# Reading an Antibody Interface on a Transposase

An asparagine near the start of the target is the most distinctive residue of this site. It sits in a loop, and both its side chain and its backbone are open to hydrogen bonds, so several antibody residues can meet it at once. The target is a transposase from Caldisphaera, possibly one domain of it; transposases are enzymes that move segments of DNA.

Target sequence: MEKVSEILNSNLEWSDVERFLYYRPYHYHVLIKKTNIGHPKESGYKRSYGEYNGEKYDWRKTLIDGSCAHVREYDTYYIVHRDRVNPDDNLIKHIALDSLKSLPKILPFIIPILLLRYNYKLVKKKRLRRSIK

Starting antibody, heavy and light variable domains: VH: QVQLQQPGAELVKPGASVRLSCKASGYTFTRYNVYWVRQRPGQGLQSIGGINTRNDKANFNERFKTKATLTVDKSSSIAYLQLNSLTSEDSAVYYCTREGGVFNYYYEEYWGQGTLVTVSA VL: DIQMTQTTSSLSASLGDRVTISCRASQDIVNLLNWYQQKPDGTVKLLIYYANRLQSGVSSRFSGSGSGTDYSLTIKNLEQEDIATYFCQQDYSDVWTFGGGTKLEIK

Predicted starting complex, target first:
Amino acid sequence: MEKVSEILNSNLEWSDVERFLYYRPYHYHVLIKKTNIGHPKESGYKRSYGEYNGEKYDWRKTLIDGSCAHVREYDTYYIVHRDRVNPDDNLIKHIALDSLKSLPKILPFIIPILLLRYNYKLVKKKRLRRSIK
Amino acid sequence: QVQLQQPGAELVKPGASVRLSCKASGYTFTRYNVYWVRQRPGQGLQSIGGINTRNDKANFNERFKTKATLTVDKSSSIAYLQLNSLTSEDSAVYYCTREGGVFNYYYEEYWGQGTLVTVSA
Amino acid sequence: DIQMTQTTSSLSASLGDRVTISCRASQDIVNLLNWYQQKPDGTVKLLIYYANRLQSGVSSRFSGSGSGTDYSLTIKNLEQEDIATYFCQQDYSDVWTFGGGTKLEIK
């Protein structure tokens, strides 16, 4: 389980939590009890799959500044943090920027994906140049 | 200043009901849940239940599910505990509490002074 | 309801001592555990929340530790004003539950 940085024991809307996290470092983890906050689905969060602890429900929302509020749902509480990138928007960038502590374990699996994206961009760039000529 | 004002005492007859009040001031009432705790003479602290002051959802410890009812009056910032079918076993001091929360950089929890409920024939 | 057990109901110690009060939960409560002090006049004060975090205005002589089901409160450099009953309380579920309390006396 990620280390909890702060306990929010207040009746809050998800917008309050998002504003709180905006003024904190990325990956600052806050705990909020389900007795204090409504379900994230009702506040624009979408169900997402996360690799952390294999929890049954992860929820994510891309914020106005392009960062991501990431909610992990437990039996009686949520743990929430802000990532630099929503993996639903860009998985590779999310892994590189937001999953650094897991990077050595996942690097063998993402290097081929990065090479494929690079080669795709290179091929697309060459095709575009031929088309223009 | 945060204050939770409770009446000092209530005297009730066995079998009757009583409604205990807890008037909150000095903070936004709907921002924090209210929990109720009793202490019988010479005994420890015993939780009764709590209520979400924003959405009115109440939860009760098992022993009190049929004994107690929790309500709030948002406009007056008052939380209420109603106790039914009182017996001498219900004679105790009843505290209301504002749950602790981080606001203005500090985690603070507040307790009322308690209401002494005496059940006697 | 989650059961909270403080097996030591009474504890005697000398001024300046270090004392440790134990608390056990009937299930994993994920550090959602508070410690309270009740003075002889009946006033109740939160000391520690989330197992090891000090409430605003509480002396750093108090500290909390533990995880899972087993938690403890430590008081160092015991002072006369520490005469009180100490309760643990779980905040994991939608209702609170308190331990039975540990009464601290100065010999």

Residues are numbered sequentially along each chain as shown. Everything here, structures and outcomes alike, is computed; no assay stands behind it.

The asparagine is target Asn11. In the starting model, heavy Arg31, Asn33, Asn52 and Arg54 gather around it, while heavy CDR-H3 reaches target Asn9. The light chain covers target Val4, Ile7 and Leu31 with Tyr50 and Leu32, and meets target Lys33, Thr76 and Tyr77 through CDR-L3. Each variant below is compared with the parent sequence, meaning the best design so far.

## The Asn11 loop, Lys33 and the light-chain loops

The first variant combines heavy R31S/T53L/V102F with light D91Q. Heavy Arg31 shares a backbone-to-backbone hydrogen bond with target Asn11, Thr53 only grazes that residue, and Val102 rests on target Glu6. Light Asp91 forms a salt bridge and a backbone hydrogen bond with target Lys33. The predicted effect is strongly negative, and the parent sequence stays. The model no longer places the antibody with confidence. Losing the negative charge opposite Lys33 may contribute, but four replacements arrive together.

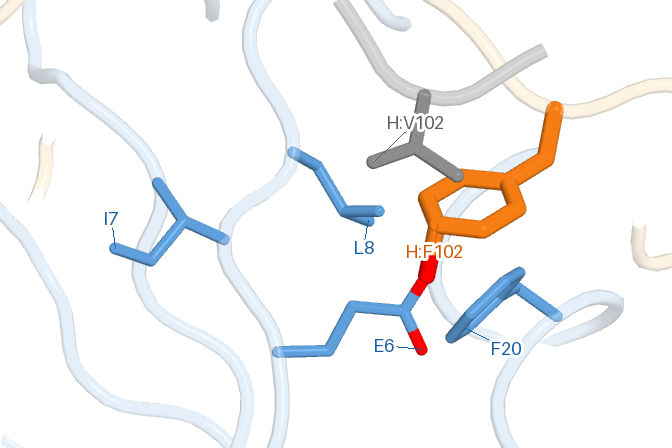
Heavy V102F near target Glu6, Ile7, Leu8 and Phe20, with the old side chain in gray, the new one in orange and the target's residues in blue. The close-ups each come from a single predicted structure, whose polar contacts are dashed; only those that persist from model to model count as bonds in the text.

Light R53Y is a single replacement in CDR-L2. The arginine side chain hydrogen-bonds to the backbone of target Val4 and Ser5. The variant is a poorer predicted binder, and the parent sequence is kept. Tyr53 finds no lasting partner on the target. Elsewhere, heavy Phe103 now meets target Leu8, but heavy Arg54 loses its bond to the Leu12 backbone, heavy Tyr107 its bond to Asn9, and light Leu32 its contact with Leu31. Tyrosine probably lacks the reach and charge that let arginine serve here.

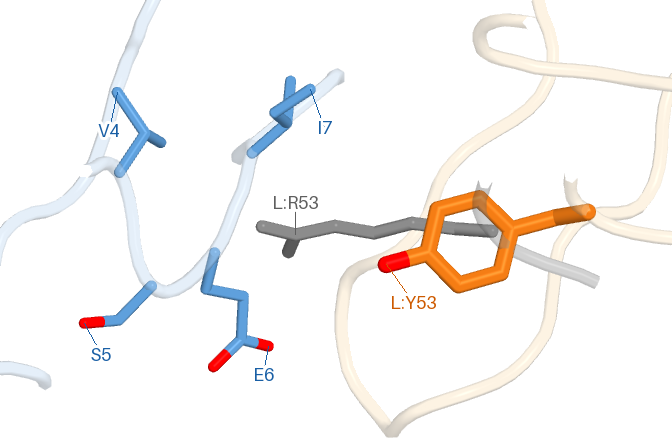
Light R53Y near target Val4, Ser5, Glu6 and Ile7.

Light Y92W exchanges one aromatic residue for another in CDR-L3. Tyr92 makes a backbone hydrogen bond to target Thr76, and its ring lies against Thr76 and Tyr77. The predicted effect is strongly negative, so the parent sequence remains. No reliable placement is left to inspect. Since aromaticity is preserved, the larger size of tryptophan is one possible reason.

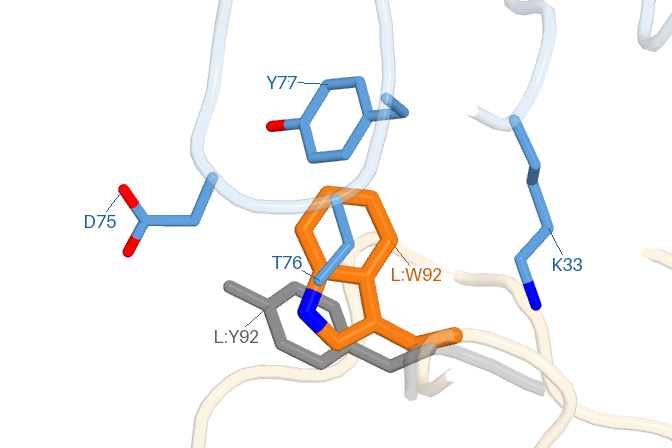
Light Y92W, laid onto the earlier design's pose, near target Lys33, Asp75, Thr76 and Tyr77.

## CDR-H1 beside Asn11, and its neighbors

Heavy R31F tests the side chain at a position whose recorded bond to target Asn11 runs backbone to backbone. This variant is a poorer predicted binder and is not carried forward. The Asn11 bond survives, as a backbone bond can when only the side chain changes, but heavy Arg54 loses its bond to the Leu12 backbone. Phenylalanine also removes a positive charge from a neighborhood containing target Glu13 and Asp16, which may be part of the cost.

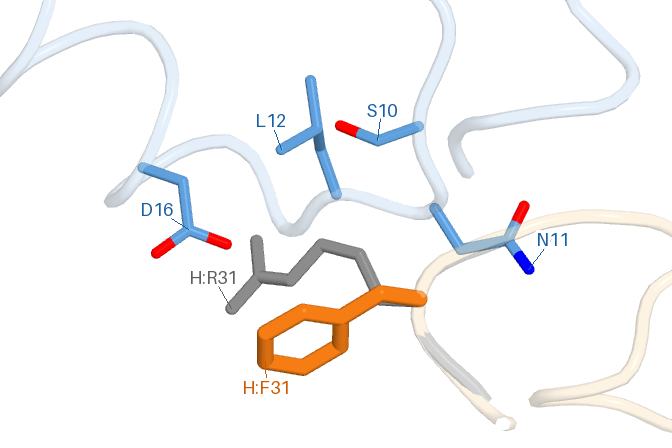
Heavy R31F near target Ser10, Asn11, Leu12 and Asp16.

The next variant joins heavy Y32F with light Y50M/Y92D/D94L. Heavy Tyr32 sits against target Ser10; light Tyr50 covers Val4 and Ile7; light Tyr92 holds Thr76 and Tyr77 as before; light Asp94 merely brushes Thr35. The predicted effect is negative, and the parent sequence stands. Phe32 keeps Ser10, Met50 keeps only Ile7, Asp92 hydrogen-bonds to Thr76 but leaves Tyr77, and Leu94 settles on Thr35. Heavy Arg54 gains a salt bridge with Asp16 and heavy Glu99 one with Lys33, yet Arg54 loses the Leu12 backbone, light Leu32 loses Leu31, and light Arg53 loses Val4. Reduced nonpolar and aromatic contact could outweigh the new charge pairs, though no single replacement can be blamed.

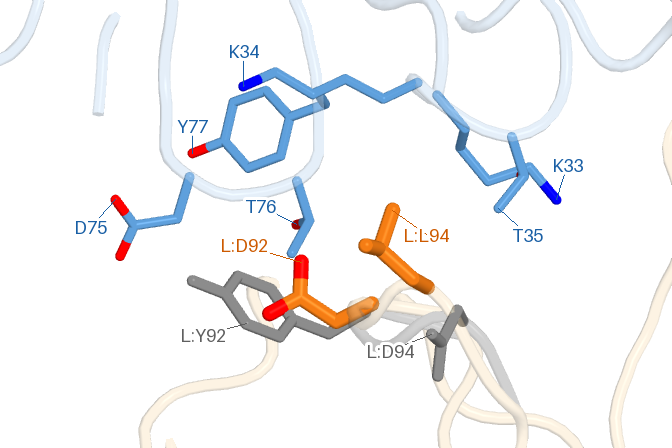
Light Y92D and D94L near target Lys33, Lys34, Thr35, Asp75, Thr76 and Tyr77.

Heavy G100P meets light L32P/Y92R in another combination. Heavy Gly100 makes a backbone hydrogen bond to target Asn9, light Leu32 lies on Leu31, and light Tyr92 contacts Thr76 and Tyr77. The predicted effect is strongly negative; the parent sequence is unchanged. The modelled placement is not trustworthy. Proline restricts the backbone, so two new prolines in binding loops are a plausible burden, but this variant says little about Arg92 itself.

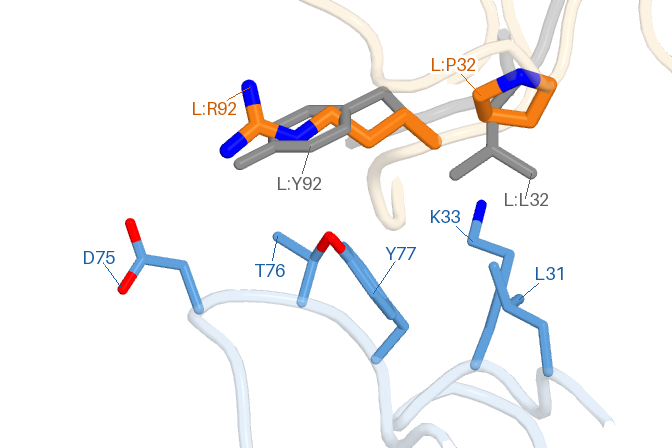
Light Y92R and L32P, laid onto the earlier design's pose, near target Leu31, Lys33, Asp75, Thr76 and Tyr77.

Heavy T53H/R54L is now paired with light L32M/D91Y. Heavy Thr53 grazes target Asn11. Heavy Arg54 does more: it rests on Asn11 and Leu12, hydrogen-bonds to the Leu12 backbone and pairs with Glu13. Light Leu32 covers Leu31, and light Asp91 pairs with Lys33. This is a far poorer predicted binder, and it is set aside. The pose is again uncertain. Two charged side chains with opposite charges facing them are lost at once, which may explain much of the drop without dividing it between them.

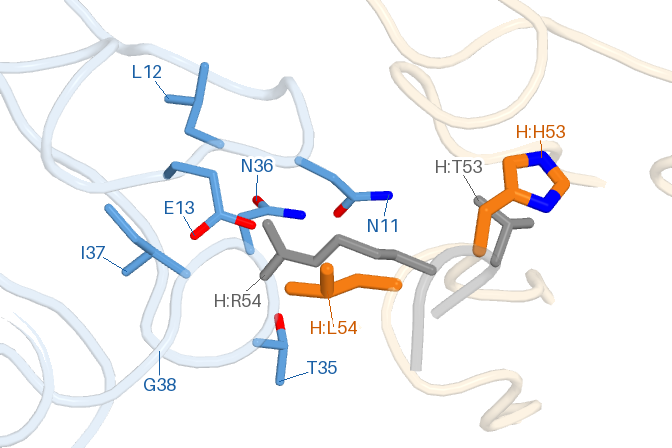
Heavy R54L and T53H near target Asn11, Leu12, Glu13, Thr35, Asn36, Ile37 and Gly38.

Heavy R31K returns to the position beside target Asn11, where the parent arginine contributes its backbone-to-backbone bond. Here the predicted effect is positive, and Lys31 enters the parent sequence. That bond is the same before and after, so the contacts do not explain the gain. Lysine does keep the positive charge that phenylalanine removes.

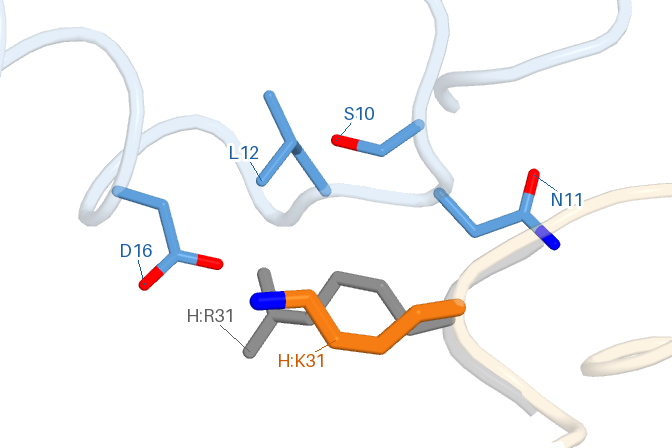
Heavy R31K near target Ser10, Asn11, Leu12 and Asp16.

## The nonpolar patch and the paired asparagines

One variant carries heavy Y35Q and light L32F/Y50E. Heavy Tyr35 only skims target Thr35, whereas light Leu32 lies on Leu31 and light Tyr50 covers Val4 and Ile7. The predicted effect is strongly negative, and the parent sequence holds. No dependable pose remains. A charged glutamate is a poor chemical match for Val4 and Ile7, a likely contributor among three replacements.

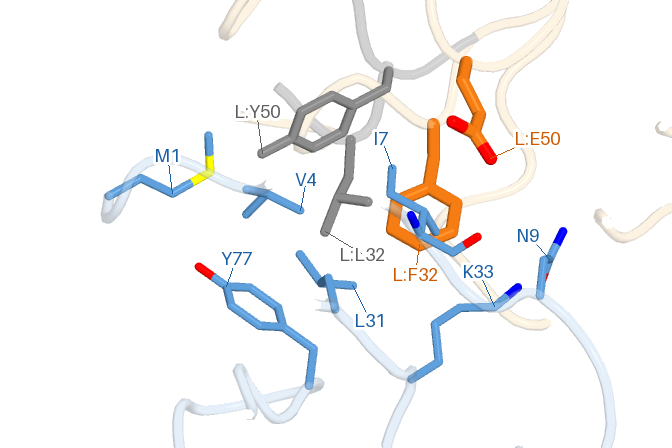
Light L32F and Y50E near target Met1, Val4, Ile7, Asn9, Leu31, Lys33 and Tyr77.

Another combines heavy N33T/N52S with light L32Y/D94H. Heavy Asn33 and Asn52 each hydrogen-bond to target Asn11 and, through their side chains, to the backbone of Thr35. Light Leu32 rests on Leu31; light Asp94 just reaches Thr35. This is a far poorer predicted binder, and nothing is carried forward. The antibody's position becomes uncertain. Threonine and serine lack asparagine's amide group, so they may not sustain both sets of bonds, but the light-chain replacements cloud the comparison.

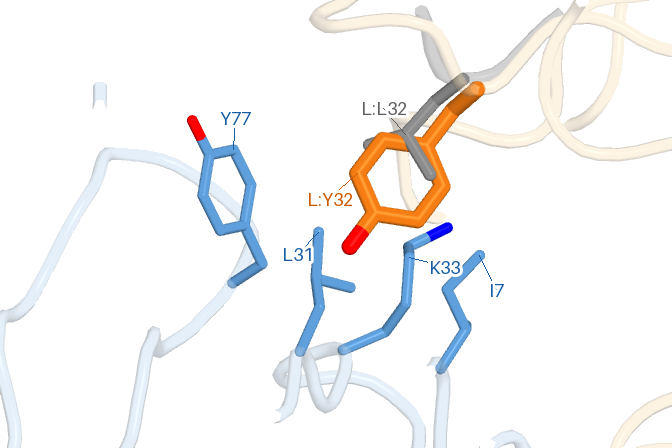
Light L32Y, laid onto the earlier design's pose, near target Ile7, Leu31, Lys33 and Tyr77.

## CDR-H3 and the Asp75–Tyr77 edge

Heavy Y32Q/E99Q and light Y92R come together next. In the parent, heavy Tyr32 lies against target Asn9 and Ser10, heavy Glu99 hydrogen-bonds to Asn36, and light Tyr92 contacts Thr76 and Tyr77. The variant is a better predicted binder, and all three replacements join the parent sequence. The pose shifts. Gln32 hydrogen-bonds to Ser10 and stays against it, Gln99 makes a backbone bond to Asn9, and light Asp94 now rests on Thr35. Arg92 keeps its Thr76 backbone bond and its contact with Tyr77 while adding a salt bridge to Asp75. That opposite-charge pairing is an attractive explanation, but the variant does not isolate it.

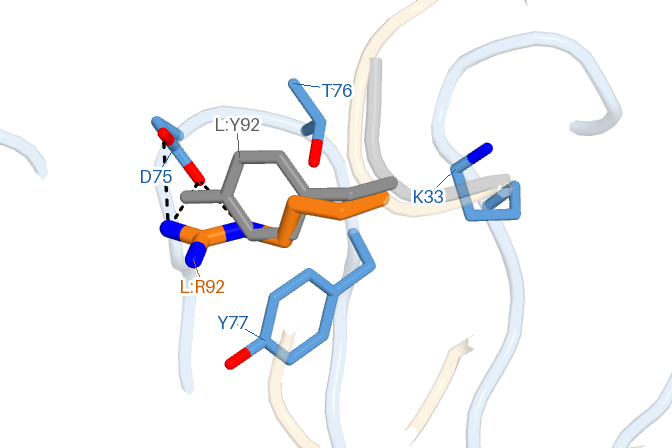
Light Y92R near target Lys33, Asp75, Thr76 and Tyr77.

Heavy N55D/A58T/Y105E changes three residues, none with a steady target contact in the parent. The predicted effect is neutral, and the parent sequence is retained. The new residues make no steady contact either, which fits the lack of change.

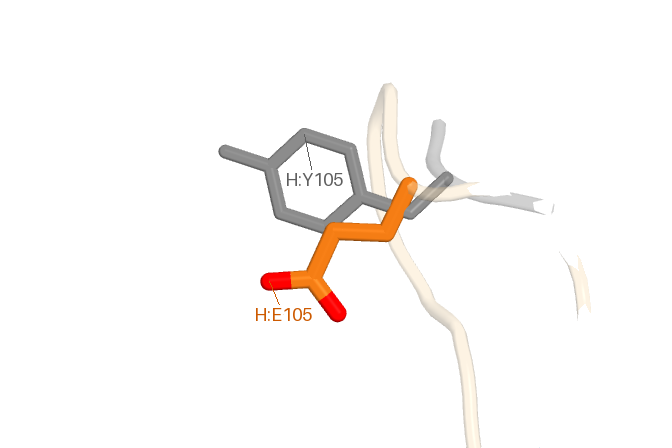
Heavy Y105E, with no target residue close enough to be drawn.

Heavy Q32D/G101P/F103Y accompanies light R92K. Heavy Gln32 bonds to target Ser10, heavy Gly101 makes a backbone hydrogen bond to Ser10, and heavy Phe103 rests on Phe20. Light Arg92 has its three partners, Asp75, Thr76 and Tyr77. The predicted effect is negative, and the parent sequence stays in place. Asp32 and Pro101 make only marginal contact, and Tyr103 leaves Phe20 to graze Arg19. Lys92 retains Asp75 and Thr76 but not Tyr77. The lost contacts probably matter together; their shares cannot be separated.

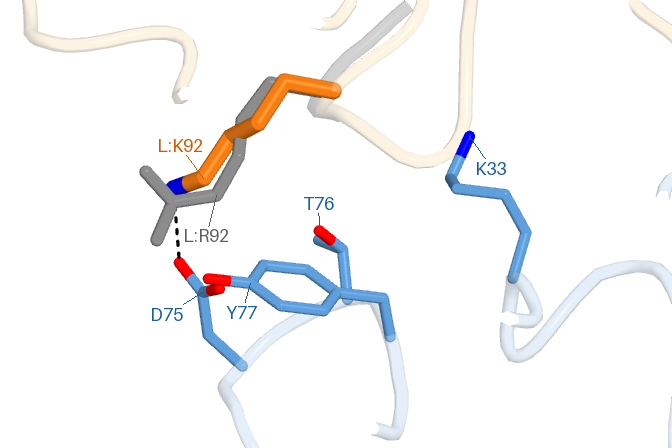
Light R92K near target Lys33, Asp75, Thr76 and Tyr77.

Light D94N is a lone replacement at a residue resting on target Thr35. It makes essentially no predicted difference, and the parent keeps aspartate. Asn94 rests on Thr35 just as Asp94 does. The lost negative charge has no recorded partner on the target, consistent with the neutral result.

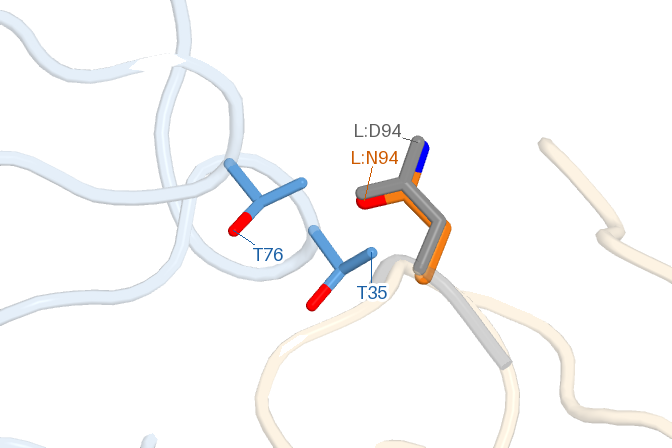
Light D94N near target Thr35 and Thr76.

Heavy F29P/N104I/Y105E is combined with light D94N. The three heavy residues have no steady target contact in the parent, while light Asp94 rests on Thr35. This is a better predicted binder, and all four replacements are carried forward. In a shifted pose, Ile104 reaches Ser10, Leu12, Asp16 and Phe20; Glu105 touches the target only lightly, and Asn94 stays on Thr35. Heavy Gln32 exchanges its Ser10 contacts for a backbone bond to Asn11, Asn33 adds a bond to Asn36, and heavy Glu108 gains a backbone bond to Asn9. Isoleucine's nonpolar side chain suits Leu12 and Phe20, making N104I a plausible contributor, though it is never tested alone.

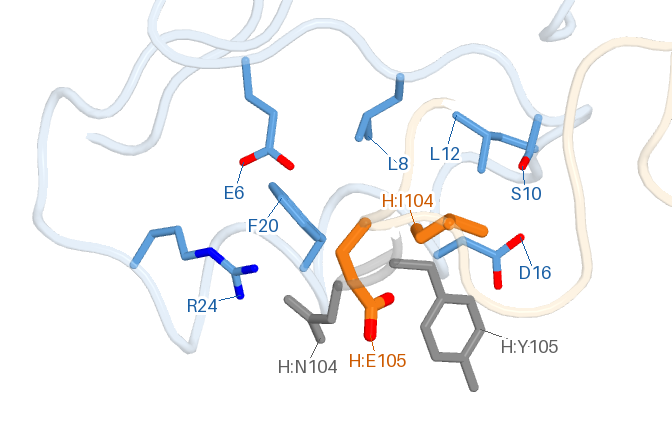
Heavy N104I and Y105E near target Glu6, Leu8, Ser10, Leu12, Asp16, Phe20 and Arg24, with the old binder laid onto the new pose.

## Charge at Lys33, Glu13 and Asp16

Heavy Q99E is a single replacement of a glutamine that only skims target Asn9. The predicted effect is strongly negative, and Gln99 remains in the parent sequence. This time there is a new contact to examine: Glu99 forms a salt bridge with Lys33. But the pose shifts, and heavy Lys31, Gln32 and Asn33 all lose their bonds to Asn11. The attraction to Lys33 may favor a placement that sacrifices the Asn11 network.

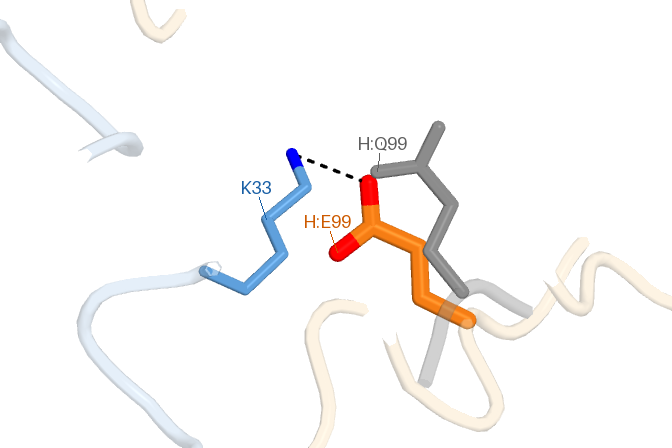
Heavy Q99E near target Lys33, with the old binder laid onto the new pose.

Heavy K31I/R54L is combined with light L32Y/Y50K. In the parent, heavy Lys31 has its backbone bond to target Asn11 and a salt bridge with Asp16; heavy Arg54 contacts Asn11, including its backbone, and pairs with Glu13. Light Leu32 lies on Leu31 and Tyr77, and light Tyr50 covers Val4, Ile7 and Leu31. This is a far poorer predicted binder, and the parent sequence is retained. The placement is unreliable. Removing both positive charges opposite Asp16 and Glu13 is a likely cost, but the light-chain changes may add to it.

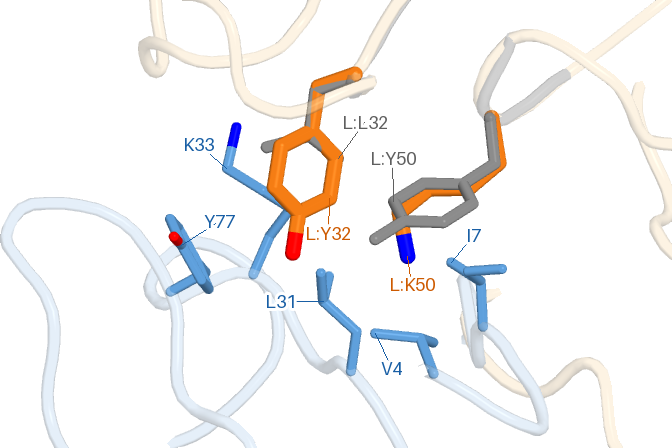
Light L32Y and Y50K, laid onto the earlier design's pose, near target Val4, Ile7, Leu31, Lys33 and Tyr77.

## What this target wants from a binder

The best design overall is the parent sequence that emerges from the F29P/N104I/Y105E and D94N variant, which also carries heavy R31K/Y32Q/E99Q and light Y92R. It is predicted to be a far better binder than the starting antibody.

Best design, heavy and light variable domains: VH: QVQLQQPGAELVKPGASVRLSCKASGYTPTKQNVYWVRQRPGQGLQSIGGINTRNDKANFNERFKTKATLTVDKSSSIAYLQLNSLTSEDSAVYYCTRQGGVFIEYYEEYWGQGTLVTVSA VL: DIQMTQTTSSLSASLGDRVTISCRASQDIVNLLNWYQQKPDGTVKLLIYYANRLQSGVSSRFSGSGSGTDYSLTIKNLEQEDIATYFCQQDRSNVWTFGGGTKLEIK

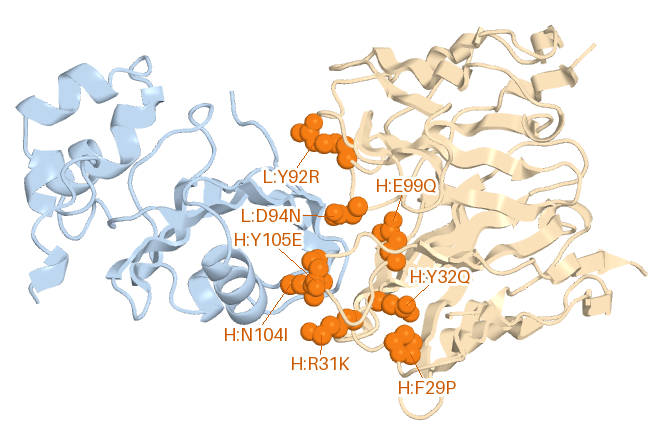
The whole final complex, with the target in pale blue, the binder in pale orange and the side chains that differ from the start as orange spheres.

The predictions favor a heavy chain built around target Asn11. Asn33 and Asn52 supply polar side chains there; their only replacements fare badly, but in company. Positions 31 and 54 face acidic Asp16 and Glu13, and positive side chains suit them. Lysine is preferred to arginine at 31, for reasons the contacts leave open, and phenylalanine alone is unfavorable. In CDR-H3, a nonpolar residue at 104 appears to suit Leu12 and Phe20. Glutamate at 99 is best avoided in the final context, even though it pairs with Lys33.

On the light chain, Asp91 offers Lys33 a negative charge, and both variants without it do poorly, always alongside other changes. Tyr50 and Leu32 cover the nonpolar patch of Val4, Ile7 and Leu31; no replacement tried at either helps, though none is tested alone. Arg53 is better supported, because tyrosine there is unfavorable by itself. At 92, arginine can join Asp75, Thr76 and Tyr77, while tryptophan alone is strongly disfavored in the original context. Position 94 tolerates either aspartate or asparagine.

Proline deserves caution at heavy 100 and 101 and light 32, where it appears only in failing combinations; at heavy 29 it is accepted within a favorable one. The broader lesson is to judge a new contact by what the rest of the interface gives up for it.